How can an antibody grip a site that mixes β-strand backbone, hydrophobic side chains and closely spaced charges of both signs? Polar groups that give up water need new partners, while nonpolar ones need a close fit. This is the problem posed by LptC, the periplasmic protein of the LPS export ABC transporter from Microbulbifer sp. GL-2.

Target sequence: MLFYQDDQQKWRTESRQGAAYNRGERIVLSGDVEIDELPSPGGIKLQTPSITILPDKEFAETDRVVTISSGPNQTKGKGMRVYLDKDRVEILSDVKSNYDPD

Starting antibody Fv: VH: EVQLVESGGGLVQPGGSLRLSCVASGLGFDYSAMSWVRQAPGKGLEWVSAINHDGSKKYYSDSVKGRFTISRDSSMNTLYLQMDSLRVEDTAVYFCARIIVVISRGDDPRFGPLDYWGQGTLVTVSS VL: QSVVTQPPSVSAAPGQKVTISCSGGSFGSKYSDVSWYQQLPGTAPKLLIYDNNRRASGIPDRFSGSKSGTSATLDITGLQTGDEADYYCGTFDSRLSAWVFGGGTKLTVL

Co-folded model of the target and the binder:
């Protein structure tokens, strides 16, 4: 799945499963989710079991464990917000819900 | 819900020592960067120290460097501040806070805002 | 050591607008994330604004922030008596490896 910003391809997603809701307003990717910022050399790479994308808001989030790679750096966390229209990924550590995380 | 609860404050003489604790609940402490911020009576906020999620990077303000030591214990979900060689000017309410870590293309991770704060513990350094 | 400057106090009547300024060299970096904190009397600080202009969860839209160069502002419209508090700006300065806060601004609602 490819996501565009300003008619340019900015993000590439891969997962084993995906579901679209409300005419694509909300997309849930699951199963070894990988999200790559393009162009690939030097872009951010995100890995998580599951993520929710809101394309119209240019926003994605997960409460699951994440691995984020940027250049030589790798950061692990739990809970993440991605601002697709901005060069910014926030690691929230653990946004506690009373649900058992997958 | 996230809660940060500080303890260990009290009255101590100049030159003495105290150890502050901050117990975290409702967040993944193992993944959280954390900070200590203090506020002297009637004064503004002053940053004291910060630690990244695994303790490999520790930061101190110039006013406490060499006297204070930040540490963490993931098994107890607890942040610590060991305060040695205390001075009267260290008298303050000490808050712990969670740091949101921010990542941008091509850069090292950086500290963002302090989004959760404890209610503070009072340290009084007086003869 | 970087100095971040705020006016010591501001005041306005209920329903009016107030602007609190904040300036310092630490805000000039390309990734400067200016944040604003509200401290109600006798309480811990609370995050209002981060990343210069983004409201924290649960913060009403009558609070807004902006940054230009080394200067940042917090605007509060529709003032209420419950907004009477101390307000701090701050950022982590990566060159200094230190958090820097402004000295705080006391808002009085008259």
């Amino acid at each position: 799945m490819l996501f565009y910003q300003d008619d340019q391809q900015k993000w590439r997603t891969e997962s084993r499963q995906g579901a679209a809701y409300n005419r694509g307003e909300r997309i849930v990717l699951s199963g070894d989710v990988e999200i790559d910022e393009l162009p690939s050399p030097g872009g951010i790479k995100l890995q998580t079991p599951s993520i929710t994308i809101l394309p119209d808001k240019e926003f994605a989030e997960t409460d699951r464990v994440v691995t984020i790679s940027s250049g030589p750096n790798q950061t692990k966390g739990k809970g993440m917000r991605v601002y697709l229209d901005k060069d910014r990924v926030e690691i929230l550590s653990d946004v506690k819900s009373n649900y058992d995380p997958d | 819900e996230v809660q940060l609860v500080e303890s260990g404050g009290g009255l101590v003489q100049p030159g003495g020592s105290l150890r502050l604790s901050c117990v975290a609940s409702g967040l993944g402490f193992d993944y959280s960067a954390m900070s200590w911020v203090r506020q002297a009576p009637g004064k503004g906020l002053e940053w004291v120290s910060a630690i990244n999620h695994d303790g490999s990077k520790k930061y101190y303000s110039d006013s406490v460097k060499g006297r204070f030591t930040i540490s963490r214990d993931s098994s107890m979900n607890t942040l610590y501040l060991q305060m040695d060689s205390l001075r009267v000017e260290d008298t303050a309410v000490y808050f712990c806070a969670r740091i949101i870590v921010v990542i941008s293309r091509g850069d090292d991770p950086r500290f963002g805002p302090l989004d959760y704060w404890g209610q503070g513990t009072l340290v009084t350094v007086s003869s | 050591q970087s100095v971040v400057t705020q006016p010591p106090s501001v005041s306005a009547a209920p329903g009016q607008k107030v602007t609190i300024s904040c300036s310092g060299g630490s805000f000039g970096s390309k990734y400067s994330d200016v944040s604003w904190y509200q401290q109600l009397p006798g309480t811990a600080p609370k995050l209002l604004i981060y990343d210069n202009n983004r409201r924290a969860s649960g913060i009403p839209d009558r609070f807004s922030g902006s940054k230009s160069g080394t200067s940042a502002t917090l605007d509060i419209t529709g003032l209420q008596t419950g907004d009477e508090a101390d307000y701090y700006c701050g950022t982590f300065d990566s060159r200094l490896s230190a958090w820097v806060f402004g000295g705080g601004t006391k808002l009085t609602v008259l």

All structures and binding changes here are computed, not measured. H: and L: mark the antibody's heavy and light chains, each numbered sequentially, and unprefixed residues belong to the target. Each trial makes swaps in the template, the best design so far.

## Trial 1

What does adding a methyl group to CDR-H3 with H:G106->A do?

Result: Predicted binding is much weaker. The glycine only grazes G42 and S70, and the variant cannot be placed reliably. The loop may need glycine's small size or backbone freedom.

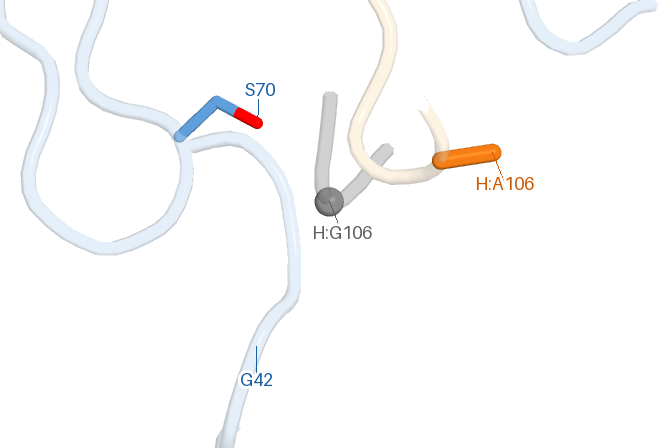
H:G106->A overlaid on the template's pose, with the old residue gray, the new orange, and target residues G42 and S70 blue. Each close-up shows one of several predicted models, with close polar atoms joined by dashes; the text goes by what most predictions agree on, which may be fewer bonds.

## Trial 2

How does H:Y31->F/L:D33->H, in CDR-H1 and CDR-L1, fare?

Result: The pair makes predicted binding much weaker, with no dependable pose. H:Y31 rests against K76, G77 and K78, while L:D33 forms a salt bridge with R88. Phenylalanine keeps the ring, so the lost charge is the likelier cause, though neither swap is isolated.

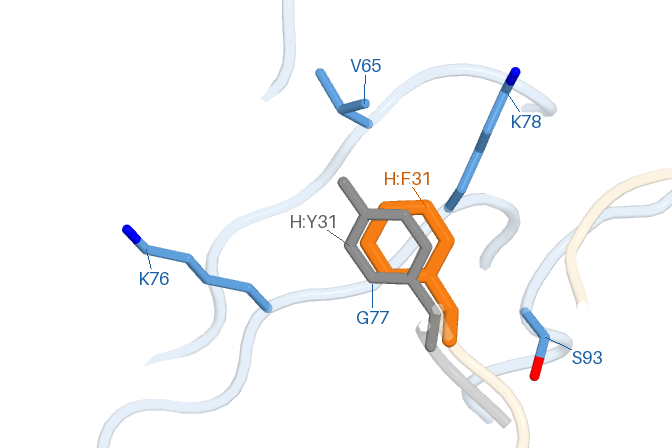
H:Y31->F overlaid on the template's pose, near K76, G77 and K78.

## Trial 3

What follows the CDR-H3 charge reversal H:R105->D?

Result: Predicted binding becomes far weaker. Arginine pairs with E37, lies against G42 and G43, and hydrogen-bonds to the backbone of P39 and P41. The variant's placement is uncertain, but aspartate cannot donate those bonds and probably repels E37.

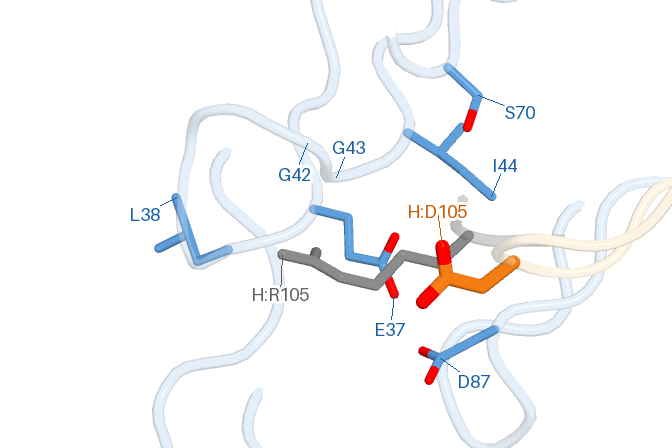
H:R105->D with E37, G42, G43 and D87.

## Trial 4

What happens when H:I100->E puts an acid into CDR-H3?

Result: Predicted binding is weaker, and no reliable pose emerges. Isoleucine packs against E90 and L92, so glutamate plausibly trades nonpolar contact for repulsion from E90.

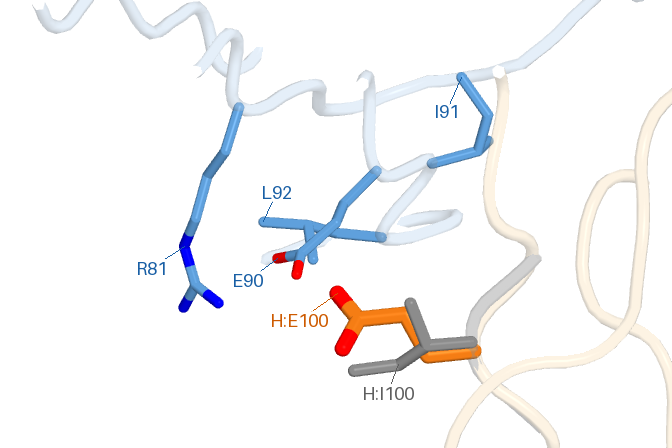
H:I100->E overlaid on the template's pose, near R81, E90 and L92.

## Trial 5

How does the CDR-H3 pair H:V101->Q/H:D108->G compare?

Result: Predicted binding is stronger, and both swaps enter the template. H:Q101 keeps the backbone hydrogen bond with I91 but loses valine's packing. H:G108 gives up a hydrogen bond to N73, and H:S32 loses one to S93. Meanwhile, the H:D107 backbone bonds to S70 and H:P109 settles against T75. Glycine may let the loop reseat, but either swap could be responsible.

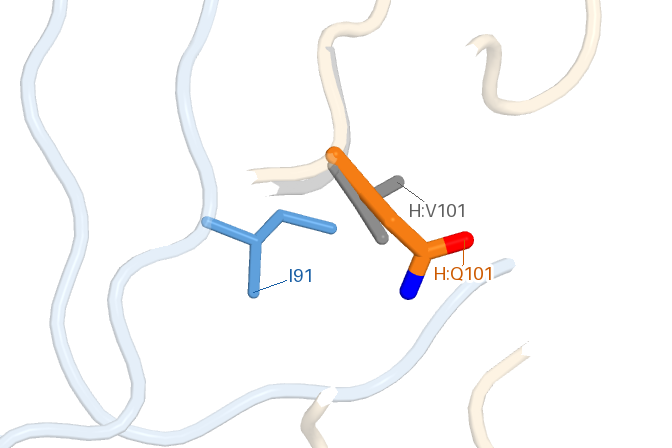
H:V101->Q beside I91.

## Trial 6

What does a large ring do in CDR-H1, with H:S32->W?

Result: Much weaker binding is predicted. Serine now only brushes L92 and S93, and the variant has no trustworthy pose. Tryptophan may be a poor fit so close to the target's backbone.

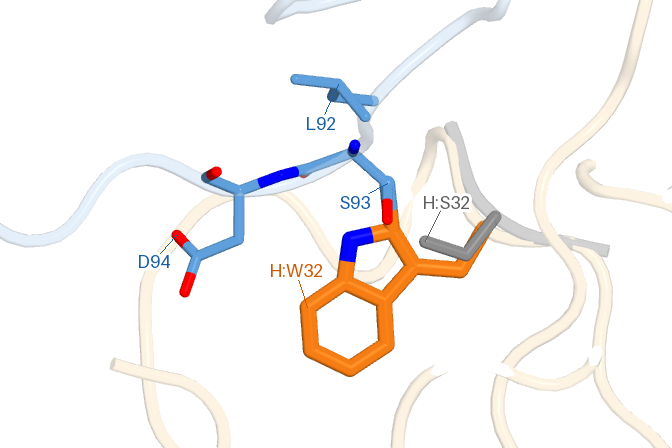
H:S32->W with L92, S93 and D94.

## Trial 7

What comes of H:G28->L/H:G106->Y/L:S57->G, spanning CDR-H1, CDR-H3 and CDR-L2?

Result: Predicted binding is far weaker, with the pose unresolved. In the template, the backbones of H:G28 and H:G106 bond to S93 and S70 respectively, and L:S57 touches N98. Replacing H:G106 could be enough, given trial 1, but the other swaps may contribute.

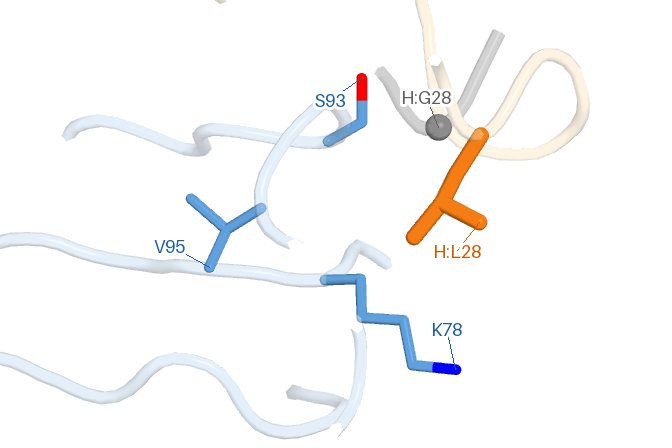
H:G28->L with K78, S93 and V95.

## Trial 8

How does exchanging a CDR-H3 hydroxyl for an amide, H:S104->N, turn out?

Result: On this template, predicted binding is much weaker. Serine hydrogen-bonds to the D87 backbone and, through its own backbone, to S70. Asparagine could in principle do both, and without a reliable pose the contacts do not explain the loss.

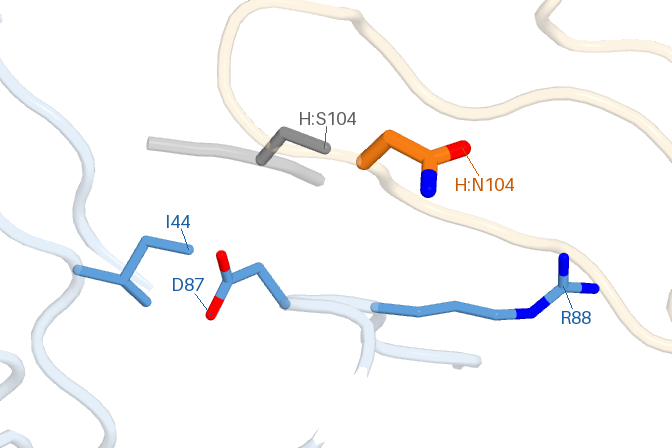
H:S104->N with I44, D87 and R88.

## Trial 9

What does H:P113->Y do near the end of CDR-H3?

Result: It makes predicted binding stronger and joins the template. Proline scarcely reaches R88, whereas tyrosine packs against E90 and hydrogen-bonds to both R81 and E90. Its hydroxyl can donate and accept, which likely suits this oppositely charged pair. Elsewhere, H:S32 gains a bond to the L92 backbone and H:H53 packs against D94, while H:G28 and H:Y31 lose contacts.

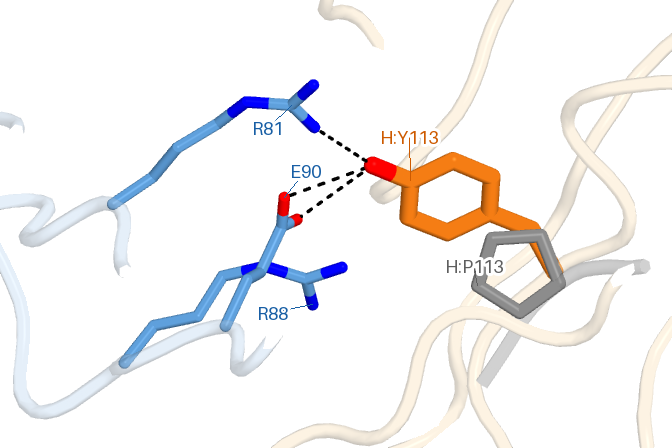
H:P113->Y with R81, R88 and E90.

## Trial 10

How does H:G28->H/H:H53->F/H:I103->V, one swap per heavy-chain CDR, perform?

Result: Predicted binding is much weaker. Position H:28 makes little contact before or after. H:F53 packs against D94 and V95 but loses histidine's hydrogen bond to D94. The shorter H:V103 keeps I68 and the backbone bond with V89 but loses T75. H:Y113 also loses its bond to R81. No single swap can be blamed.

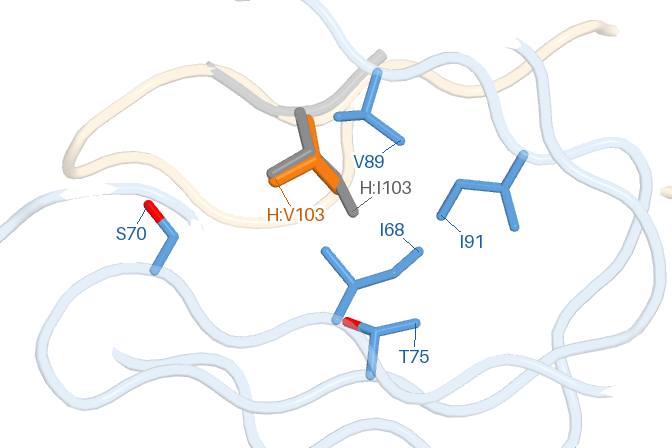
H:I103->V with I68, T75 and V89.

## Trial 11

What does H:S32->W do on the current template?

Result: Weaker binding is predicted. Tryptophan loses serine's bond to the L92 backbone and only skims L92 and S93, while H:S104 loses its bond to D87. New contacts from H:Y31 and H:H53 apparently fail to compensate.

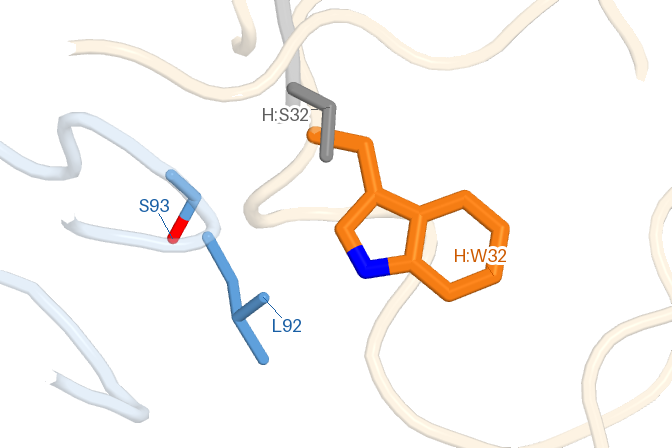
H:S32->W beside L92 and S93.

## Trial 12

What is the effect of L:R54->K, which preserves charge in CDR-L2?

Result: Predicted binding is far weaker. Both residues pack against Y83 and sit near the positive K86, but only arginine forms a salt bridge with D85. Lysine seems to keep the repulsion without the offsetting attraction.

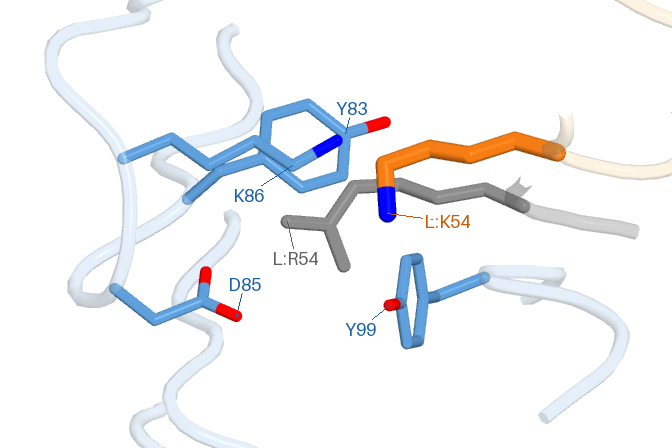
L:R54->K with Y83, D85 and K86.

## Trial 13

How does a flexible, positive side chain fare in CDR-H1, with H:S32->K?

Result: This swap leaves predicted binding much weaker. Lysine lies against S93 but loses the bond to the L92 backbone, and H:I100 no longer packs against L92. A short hydroxyl appears to suit this spot better.

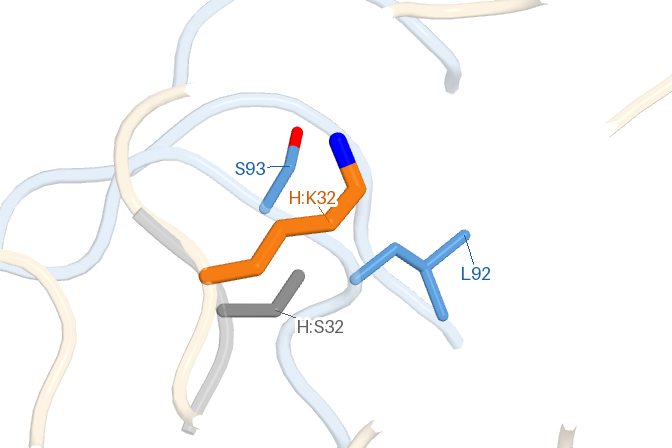
H:S32->K beside L92 and S93.

## Trial 14

What follows H:Y31->E/H:S104->N/H:D107->I in CDR-H1 and CDR-H3?

Result: Predicted binding is stronger, and all three swaps carry forward. Where tyrosine makes only slight contact, H:E31 forms a backbone-to-backbone bond with D94, despite their like charges. H:N104 and H:I107 preserve their predecessors' hydrogen bonds, and L:Y31 gains one to D87. The credit cannot be divided, but the contrast with trial 8 suggests that asparagine's effect depends on the surrounding sequence.

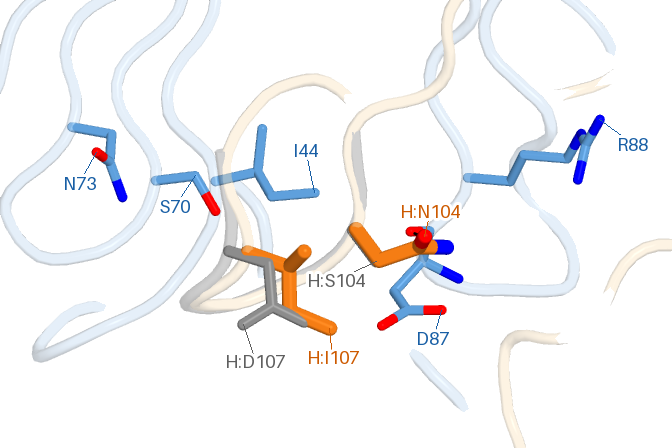
H:S104->N/H:D107->I with S70, N73 and D87.

## Trial 15

How does H:I100->L/H:R105->K/L:D51->R, in CDR-H3 and CDR-L2, compare?

Result: Far weaker binding is predicted, with no credible pose. L:D51 forms salt bridges with K86 and R88, which arginine would probably repel. The other swaps may also disturb H:I100's packing against E90 and L92 and H:R105's network around E37.

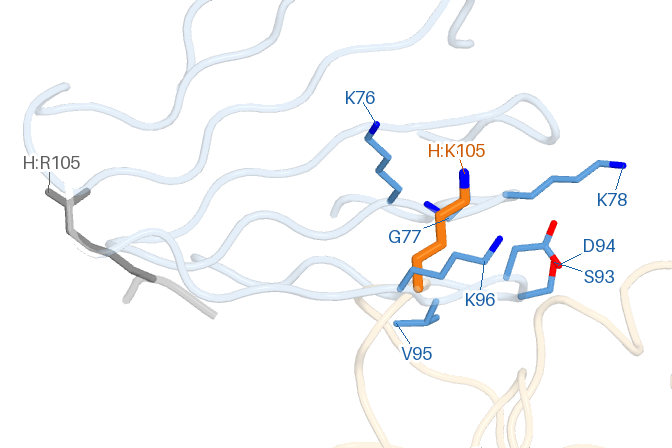
H:R105->K overlaid on the template's pose, with K76, K78, S93 and D94.

## Trial 16

What happens when H:S32->G/H:G108->N adds a glycine to CDR-H1 and removes one from CDR-H3?

Result: Predicted binding turns much weaker. H:G32 loses the bond to L92, and H:N108 meets P101. H:I103 loses its packing against I68, and H:N104 its bonds to S70 and D87. These losses seem to outweigh new H:I107 packing and a salt bridge from H:D30 to K78, though the swaps' effects cannot be separated.

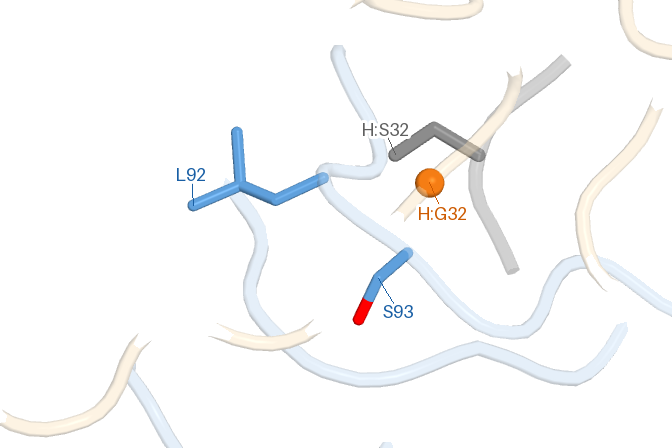
H:S32->G beside L92 and S93.

## Trial 17

What does removing a CDR-H2 side chain with H:H53->G do?

Result: Predicted binding is stronger, and the variant becomes the template. Histidine packs against D94, V95 and K96 and bonds to the V95 backbone, whereas glycine hardly meets D94. H:I103 also loses contact with I91. The contacts do not explain the gain.

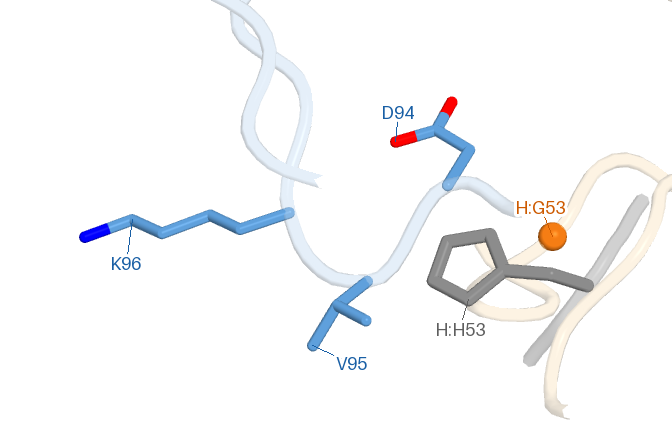
H:H53->G with D94, V95 and K96.

## What the predictions favor

The best design comes from trial 17 and carries H:Y31->E/H:H53->G/H:V101->Q/H:S104->N/H:D107->I/H:D108->G/H:P113->Y. Its modelled interface is confident, and its predicted binding is much stronger than the starting design's.

Final sequence: VH: EVQLVESGGGLVQPGGSLRLSCVASGLGFDESAMSWVRQAPGKGLEWVSAINGDGSKKYYSDSVKGRFTISRDSSMNTLYLQMDSLRVEDTAVYFCARIIQVINRGIGPRFGYLDYWGQGTLVTVSS VL: QSVVTQPPSVSAAPGQKVTISCSGGSFGSKYSDVSWYQQLPGTAPKLLIYDNNRRASGIPDRFSGSKSGTSATLDITGLQTGDEADYYCGTFDSRLSAWVFGGGTKLTVL

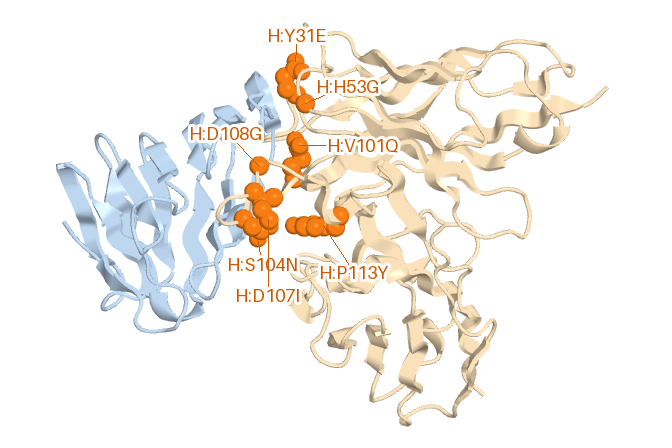
The final complex, with the target pale blue, the binder pale orange and side chains that differ from the start as orange spheres.

The predictions favor a CDR-H3 that pairs backbone to backbone with I91 and V89 through H:101 and H:103. Around that pairing, they favor nonpolar isoleucines at H:100 and H:103, arginine at H:105 facing E37, glycine at H:106, and tyrosine at H:113 bridging R81 and E90. Small residues do best at H:32 (serine) and H:53 (glycine). On the light chain, acidic L:D33 and L:D51 meet the basic patch of K86 and R88, while L:R54 pairs with D85. Support for those acids, for H:I103 and for the swaps adopted in groups comes only from combined trials.

The predictions argue against reversing paired charges, placing an acid at H:100, enlarging H:S32 or H:G106, and treating lysine as interchangeable with arginine.